# Mutations in a minibinder designed against GreA

The starting design was a 64-residue minibinder with three helices, modelled against the bacterial transcription elongation factor GreA.

Target sequence: MAKEKIILSSQGLKELQEELKYLKEEKRVEIAAKLKEAISYGDLSENAEYQAARDEQAQIELRIDELEVMLKPGNYEIIDTEHASKKQRGDVHIGTKITLKKKSDGESYTYTIVGSQEADILEKKISNESPMGKALMGKKIGTTVKVQAPAGKEEYTIESAK

Starting design: GLSVEELEEQLAAAVKKFKKENGIKHYRFLKKEAEKMYEMAARESGFESVEQAKAVVYFKQGPQ

This is the structural model for those sequences.
């Protein structure tokens, strides 16, 4: 009976809604125009531009369908990242801003743990479902985790978890 | 070779450059956009291959 829900921040929900709107209102229209233009070249079976436009259309429609399912009432849960307590918890959870000290280079790296739909390399947001995120979830400040990174094994010590 | 954090920094730079050069405004890359971004990253960054760049993404973001 329980459904698996997608975990989103309020900002994450807004961004997905904006993405859906953009795809439906702008990108879908853009690709329809590309298809019309490609058809003007005659034999469609030999038209590379037509096939590329058809492939792009399929990708746009798949993403729209994915978002529409994801954003149906009851399919996501909003986490309250602004609910304050006077004391920092010190364990890693979705919403935590974490600073890690890497043993091999002694440098510190800061990330925010997010749900899978909000992961973002530009914003230093790592997914709780990723290999690195899984290793960190539930851990306390001062814990050292071992992970198999693409470049080899790494050890990180949690310096802070806000 | 480069550390995962150095690769991540290069990937972030590639993502930012790719979005700017292609006028991408939406939050997530479409599949074809992502493929082109990985190809650009492999060609112009310190990645050994598209597969290495994808491994960095998987390590931090999980299944795509």

The binder's third helix made the most extensive contacts. Its F59 lay among target P131, M132, V147, A149 and P150, while its K60 formed backbone hydrogen bonds with target S127 and S130. On the first helix, binder E5 formed a salt bridge with target K102, and binder L11 and V15 rested on target I121 and L122, respectively. Binder residues 26 to 32 reached the target's helices.

All structures and effects on binding were inferred from computational predictions rather than measured. Each trial mutated the best design so far, called the parent sequence.

## Trial 1: H26K and L30I

This variant was expected to bind more weakly than the parent sequence. In the binder's loop, H26 had rested on target Y22, whereas lysine only grazed target E15. Isoleucine at position 30 kept target I60 but exchanged target R63 for E56. Losing the ring contact may have mattered, although neither mutation was tested alone.

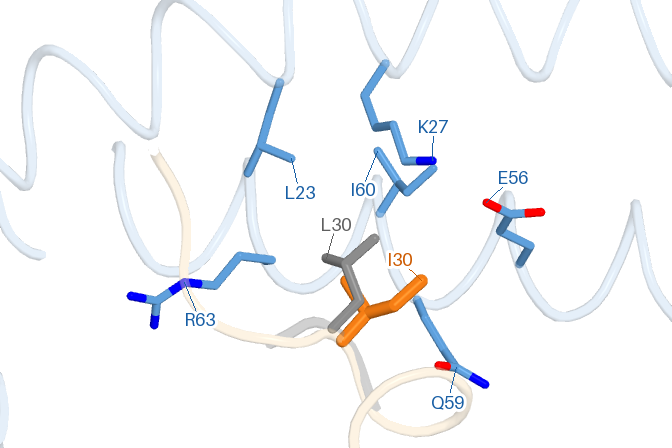
L30I near target E56, I60 and R63, with the old side chain gray, the new one orange and target residues blue. Each close-up shows one of several predicted models, with close polar atoms joined by dashes; the text counts only contacts that most of the models share.

## Trial 2: K16D and Q61M

By the model's reckoning, this variant bound about as well as the parent sequence. Aspartate in the first helix sat closer against target L122, and methionine in the third reached target D120 and I121 as well as A119. The added contacts brought no clear gain, and the pair was not kept.

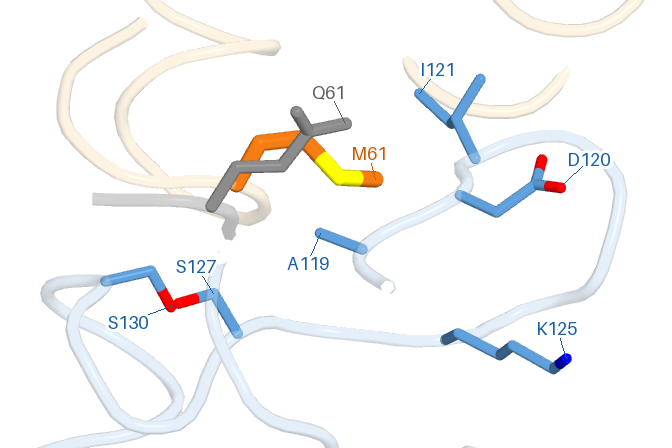
Q61M beside target A119, D120 and I121.

## Trial 3: Y27F and K32E

Next to the parent sequence, this variant was predicted to bind about equally well and was not adopted. Removing the hydroxyl of loop residue Y27 cost a hydrogen bond to the backbone of target E118, but the ring gained target E15 and D120. Glutamate at position 32 lost target D55 and approached the like-charged target E56. The hydrogen bond appeared dispensable.

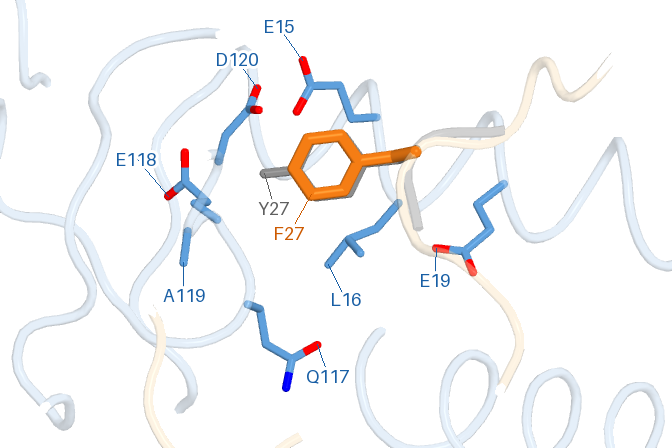
Y27F among target E15, E118 and D120.

## Trial 4: A12L, Y27F and A55S

The modelled interaction suffered. Leucine at position 12 settled against target L122, serine at 55 stayed on target P150, and binder F27 behaved as before. Elsewhere, binder E8 lost its hydrogen bond to target Y111 and binder E5 its packing against target Y156, suggesting that the first helix had shifted.

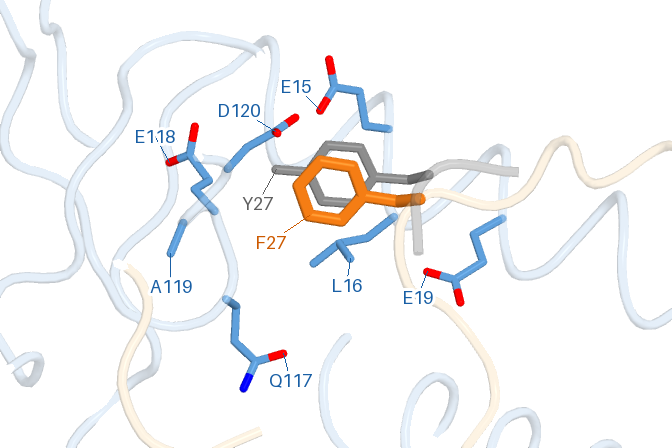
Y27F near target E15, E118 and D120.

## Trial 5: H26Y, K60F and Q61L

Tighter binding was expected of this variant, which became the parent sequence. In the third helix, phenylalanine at position 60 gave up lysine's hydrogen bond to target Y111 and its contact with target M132. It instead lay against target Y111, I121 and I126, with the backbone hydrogen bonds intact. Leucine at 61 extended from target A119 to D120 and I121, while tyrosine in the loop touched target E19 as well as Y22.

Burying nonpolar side chains on this largely hydrophobic patch probably helped, although the three contributions could not be separated.

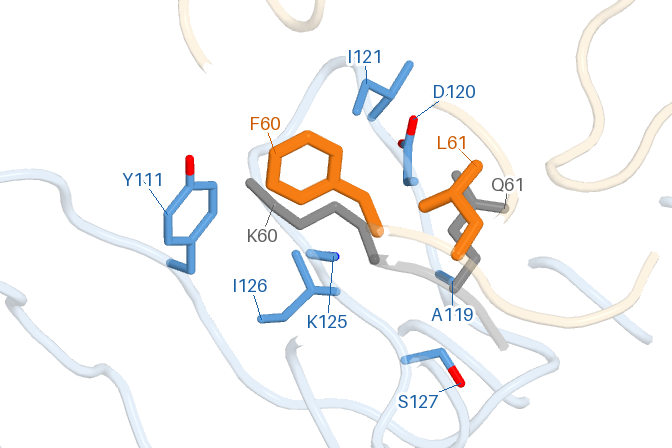
K60F and Q61L against target Y111, A119, D120, I121 and I126.

## Trial 6: L11F and Y58R

The model rated this variant a weaker binder than the parent sequence. Phenylalanine at position 11 still met target I121, but arginine at 58 only brushed target P131, on which tyrosine had rested. Aromatic rings pair well with proline, and a flexible, charged side chain was plausibly a poor substitute.

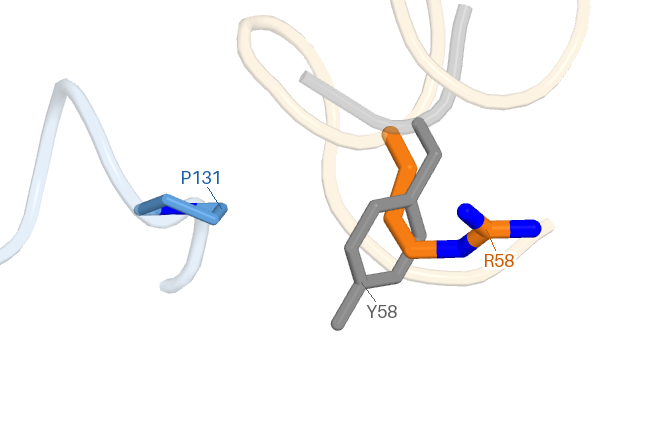
Y58R beside target P131.

## Trial 7: K16R, L30Y and K31M

Compared with the parent sequence, this variant was predicted to bind worse. Arginine at position 16 remained on target L122, and tyrosine at 30 added a hydrogen bond to target E19. However, methionine at 31 largely lost target Q59, and binder A12 and V15 withdrew from target I121, losses that may have outweighed the new bond.

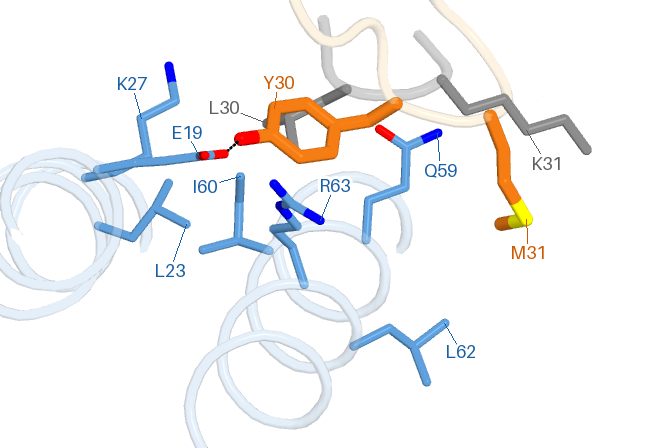
L30Y and K31M near target E19, Q59 and R63.

## Trial 8: L11P and K31Y

The computed interaction suffered severely, and the binder could not be placed reliably. In the parent sequence, L11 had touched target I121 and K31 had touched target Q59. Proline lacks the backbone NH needed within a helix, so disruption of the first helix was a likely, though unproven, cause.

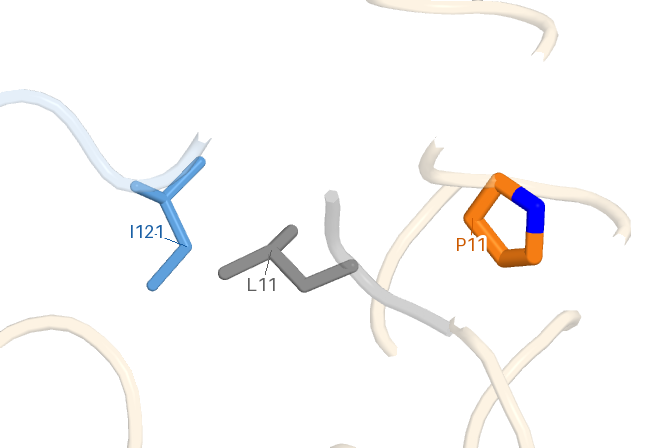
L11P near target I121, with the variant laid onto the earlier design's pose.

## Trial 9: Y26N and L61D

This variant was expected to bind more weakly than the parent sequence. Asparagine at position 26 lost target E19 and Y22, and aspartate at 61 lost target D120 and I121, retaining only A119. Both polar replacements offered less surface for packing, and the aspartate may also have been repelled by target D120.

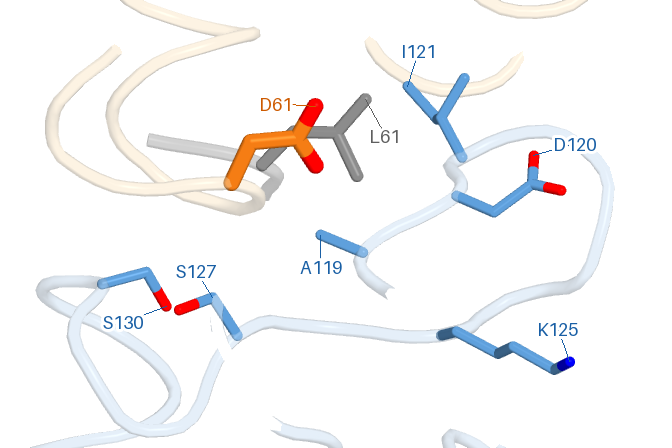
L61D beside target A119, D120 and I121.

## Trial 10: L11W, K25T and R28S

By the model's reckoning, this variant was a far weaker binder than the parent sequence. Neither new loop residue made a lasting contact, although serine at position 28 removed a positive charge near target R63. Tryptophan at 11 still touched target I121, but binder A12 and V15 no longer did, and binder Y26 left target Y22. The bulky indole may have displaced the first helix.

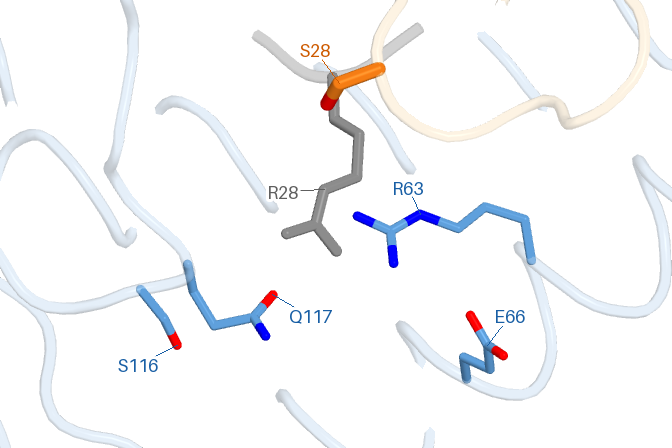
R28S near target R63, S116 and Q117.

## Trial 11: K19V and K32V

Predicted binding was worse than that of the parent sequence. Valine at position 19 lost lysine's faint contact with target L122, while valine at 32 rested on target Q59 without the earlier backbone hydrogen bond. Valine favors helices less than lysine does, which could have unsettled both sites.

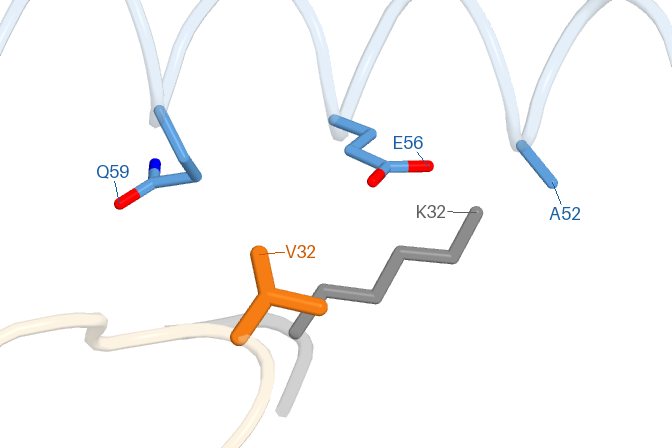
K32V near target A52, E56 and Q59.

## Trial 12: A12V and R28Y

The modelled interaction weakened. Valine at position 12 touched target L122 as well as I121, but binder V15 lost target I121. Tyrosine at 28 found no steady partner, and binder Y26 lost target E19. Again, removing the charge near target R63 brought no net benefit.

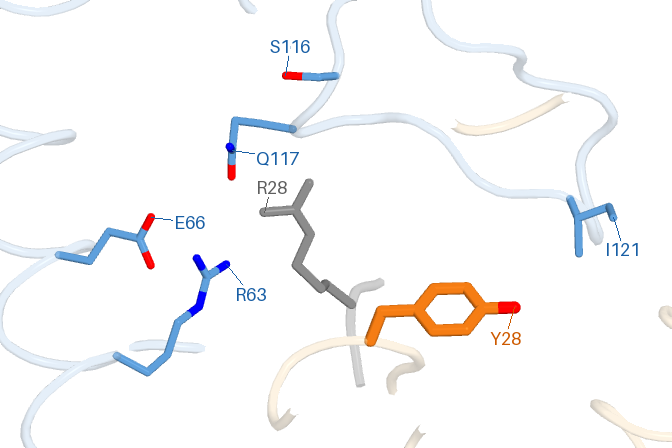
R28Y near target R63, Q117 and I121.

## Trial 13: L2I and L61N

Much weaker binding was expected than for the parent sequence. Position 2 only grazed target A151 with either residue. Asparagine at 61 retained only target A119, and neighboring binder F60 lost target I121. Since asparagine is neutral, lost nonpolar packing fitted this trial and trial 9 better than charge repulsion alone.

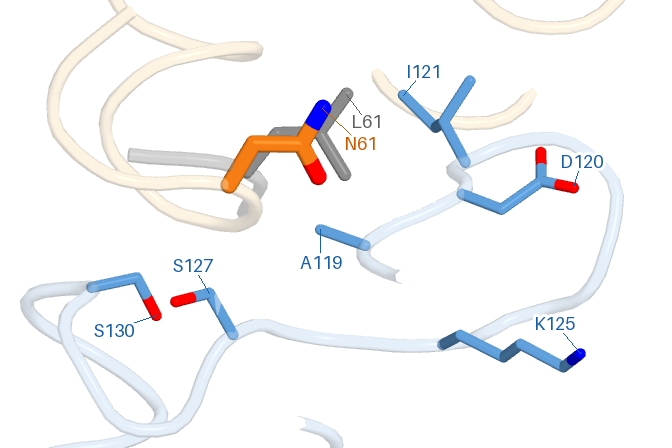
L61N beside target A119, D120 and I121.

## Trial 14: E5D, V15I and E33W

The model judged this variant a far weaker binder than the parent sequence. The shorter aspartate at position 5 kept the salt bridge to target K102 and the hydrogen bond to target Y156, but packed against neither. Isoleucine at 15 lost target I121, and tryptophan at 33 met target E56. These modest changes did not readily explain so large a drop.

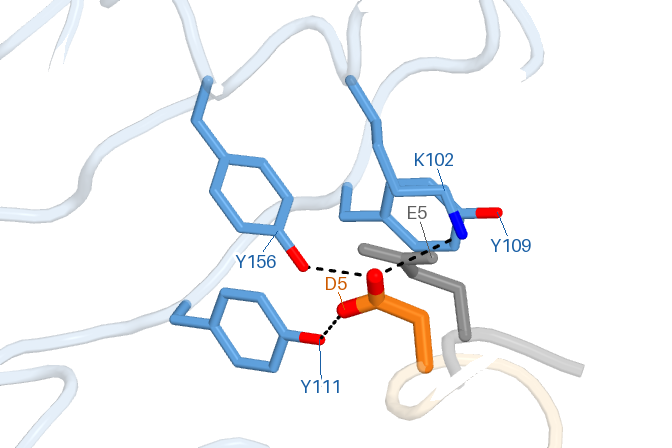
E5D among target K102, Y109, Y111 and Y156.

## Trial 15: E5Y and K32R

Next to the parent sequence, this variant was predicted to bind far worse. Arginine at position 32 preserved the backbone hydrogen bond to target Q59. Tyrosine at 5 lay against target K102, Y109, Y111 and Y156, but lost glutamate's salt bridge and hydrogen bond. Binder A12 and K16 also left target I121 and L122, respectively.

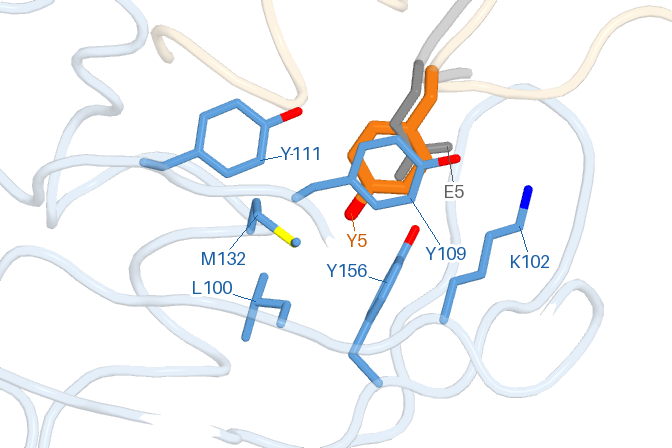
E5Y among target K102, Y109, Y111 and Y156.

## Trial 16: E5Y and L30H

The computed interaction suffered greatly. Tyrosine at position 5 now touched only target Y109, and histidine at 30 moved from target R63 to Q59. The same contacts along the first helix were lost again, suggesting that a large ring at position 5, uncompensated for the missing salt bridge, seated the helix poorly.

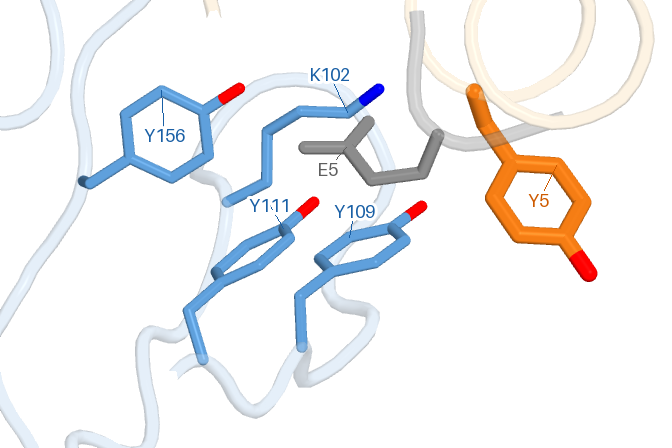
E5Y near target K102, Y109 and Y156.

## Trial 17: Y27A and K31P

This variant was expected to bind more tightly and became the parent sequence. Alanine at position 27 retained target D120 but gave up E15 and E118, and proline at 31 stayed on target Q59. The contacts did not explain the gain. Proline suits the start of a helix and may have stiffened the binder's second helix, or alanine may have relieved crowding.

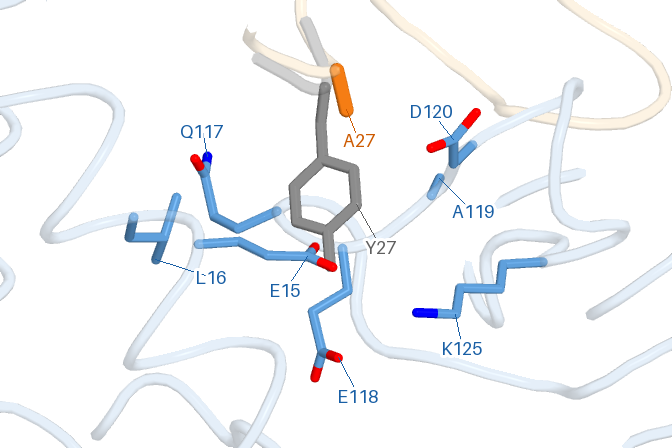
Y27A near target E15, E118 and D120.

## Trial 18: V56I and L61F

By the model's reckoning, this variant was a weaker binder than the parent sequence. Isoleucine at position 56 remained on target P150. Phenylalanine at 61 additionally reached target I126, but binder F60 exchanged target I121 for M132, and binder A27 lost target D120. The larger ring may have crowded its neighbor.

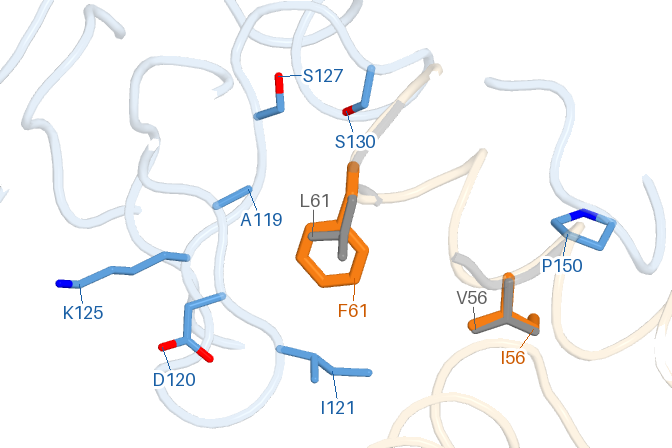
L61F and V56I with target D120, I121 and P150.

## Trial 19: S3D, E5V and A12M

This variant was predicted to bind about as well as the parent sequence and was not kept. Valine at position 5 touched target K102 and Y109 but lost the salt bridge and target Y156. Aspartate at 3 formed its own salt bridge to target K102, despite lying near target D105, and methionine at 12 reached target I121, L122 and K124. These gains may have offset the loss of glutamate.

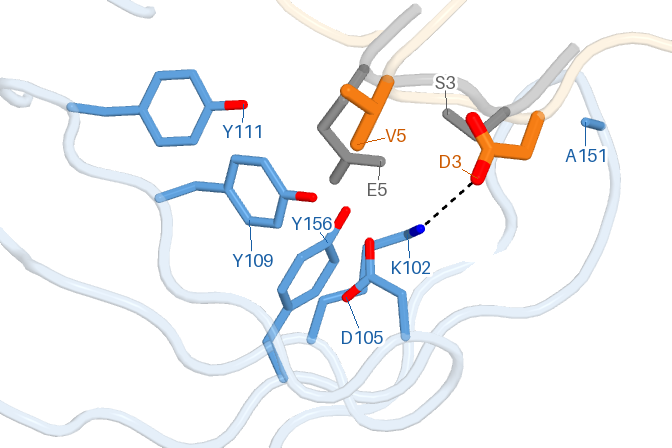
E5V and S3D near target K102, D105, Y109 and Y156.

## The final design and what the target favors

The best design came from trial 17. It carried H26Y, Y27A, K31P, K60F and Q61L, had a confidently modelled interface, and was predicted to bind better than the starting design.

Final design: GLSVEELEEQLAAAVKKFKKENGIKYARFLPKEAEKMYEMAARESGFESVEQAKAVVYFFLGPQ

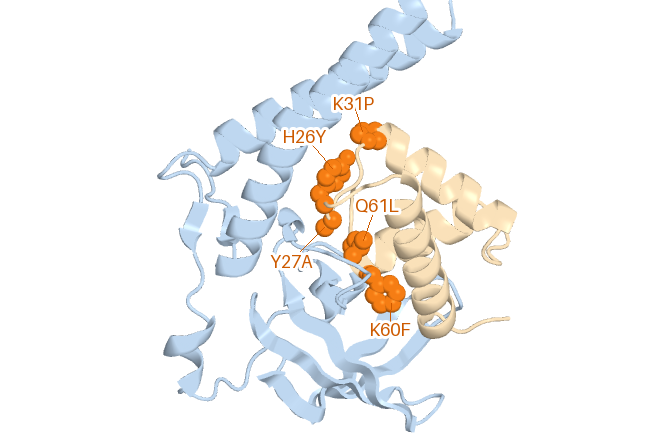
The final complex, with the target pale blue, the binder pale orange and side chains that differ from the start as orange spheres.

The predictions favored a hydrophobic third helix: binder Y58 on target P131, the unmutated F59 between target M132 and P150, and F60 against target Y111, I121 and I126. Position 61 appeared to suit a medium-sized nonpolar residue such as leucine, since variants with aspartate, asparagine or phenylalanine fared worse.

On the first helix, they favored an acidic partner for target K102, supplied by binder E5 or possibly by aspartate at position 3, although that salt bridge alone was not sufficient. Binder L11 and V15 suited the surface around target I121 and L122. In the central region, the preferred combination was tyrosine at position 26 against target Y22, alanine at 27 and proline at 31.

With the caveat that every mutation was tested alongside others, the predictions argued against tyrosine at position 5, proline or large rings at 11, arginine at 58, and added contacts that came at the expense of packing on target I121.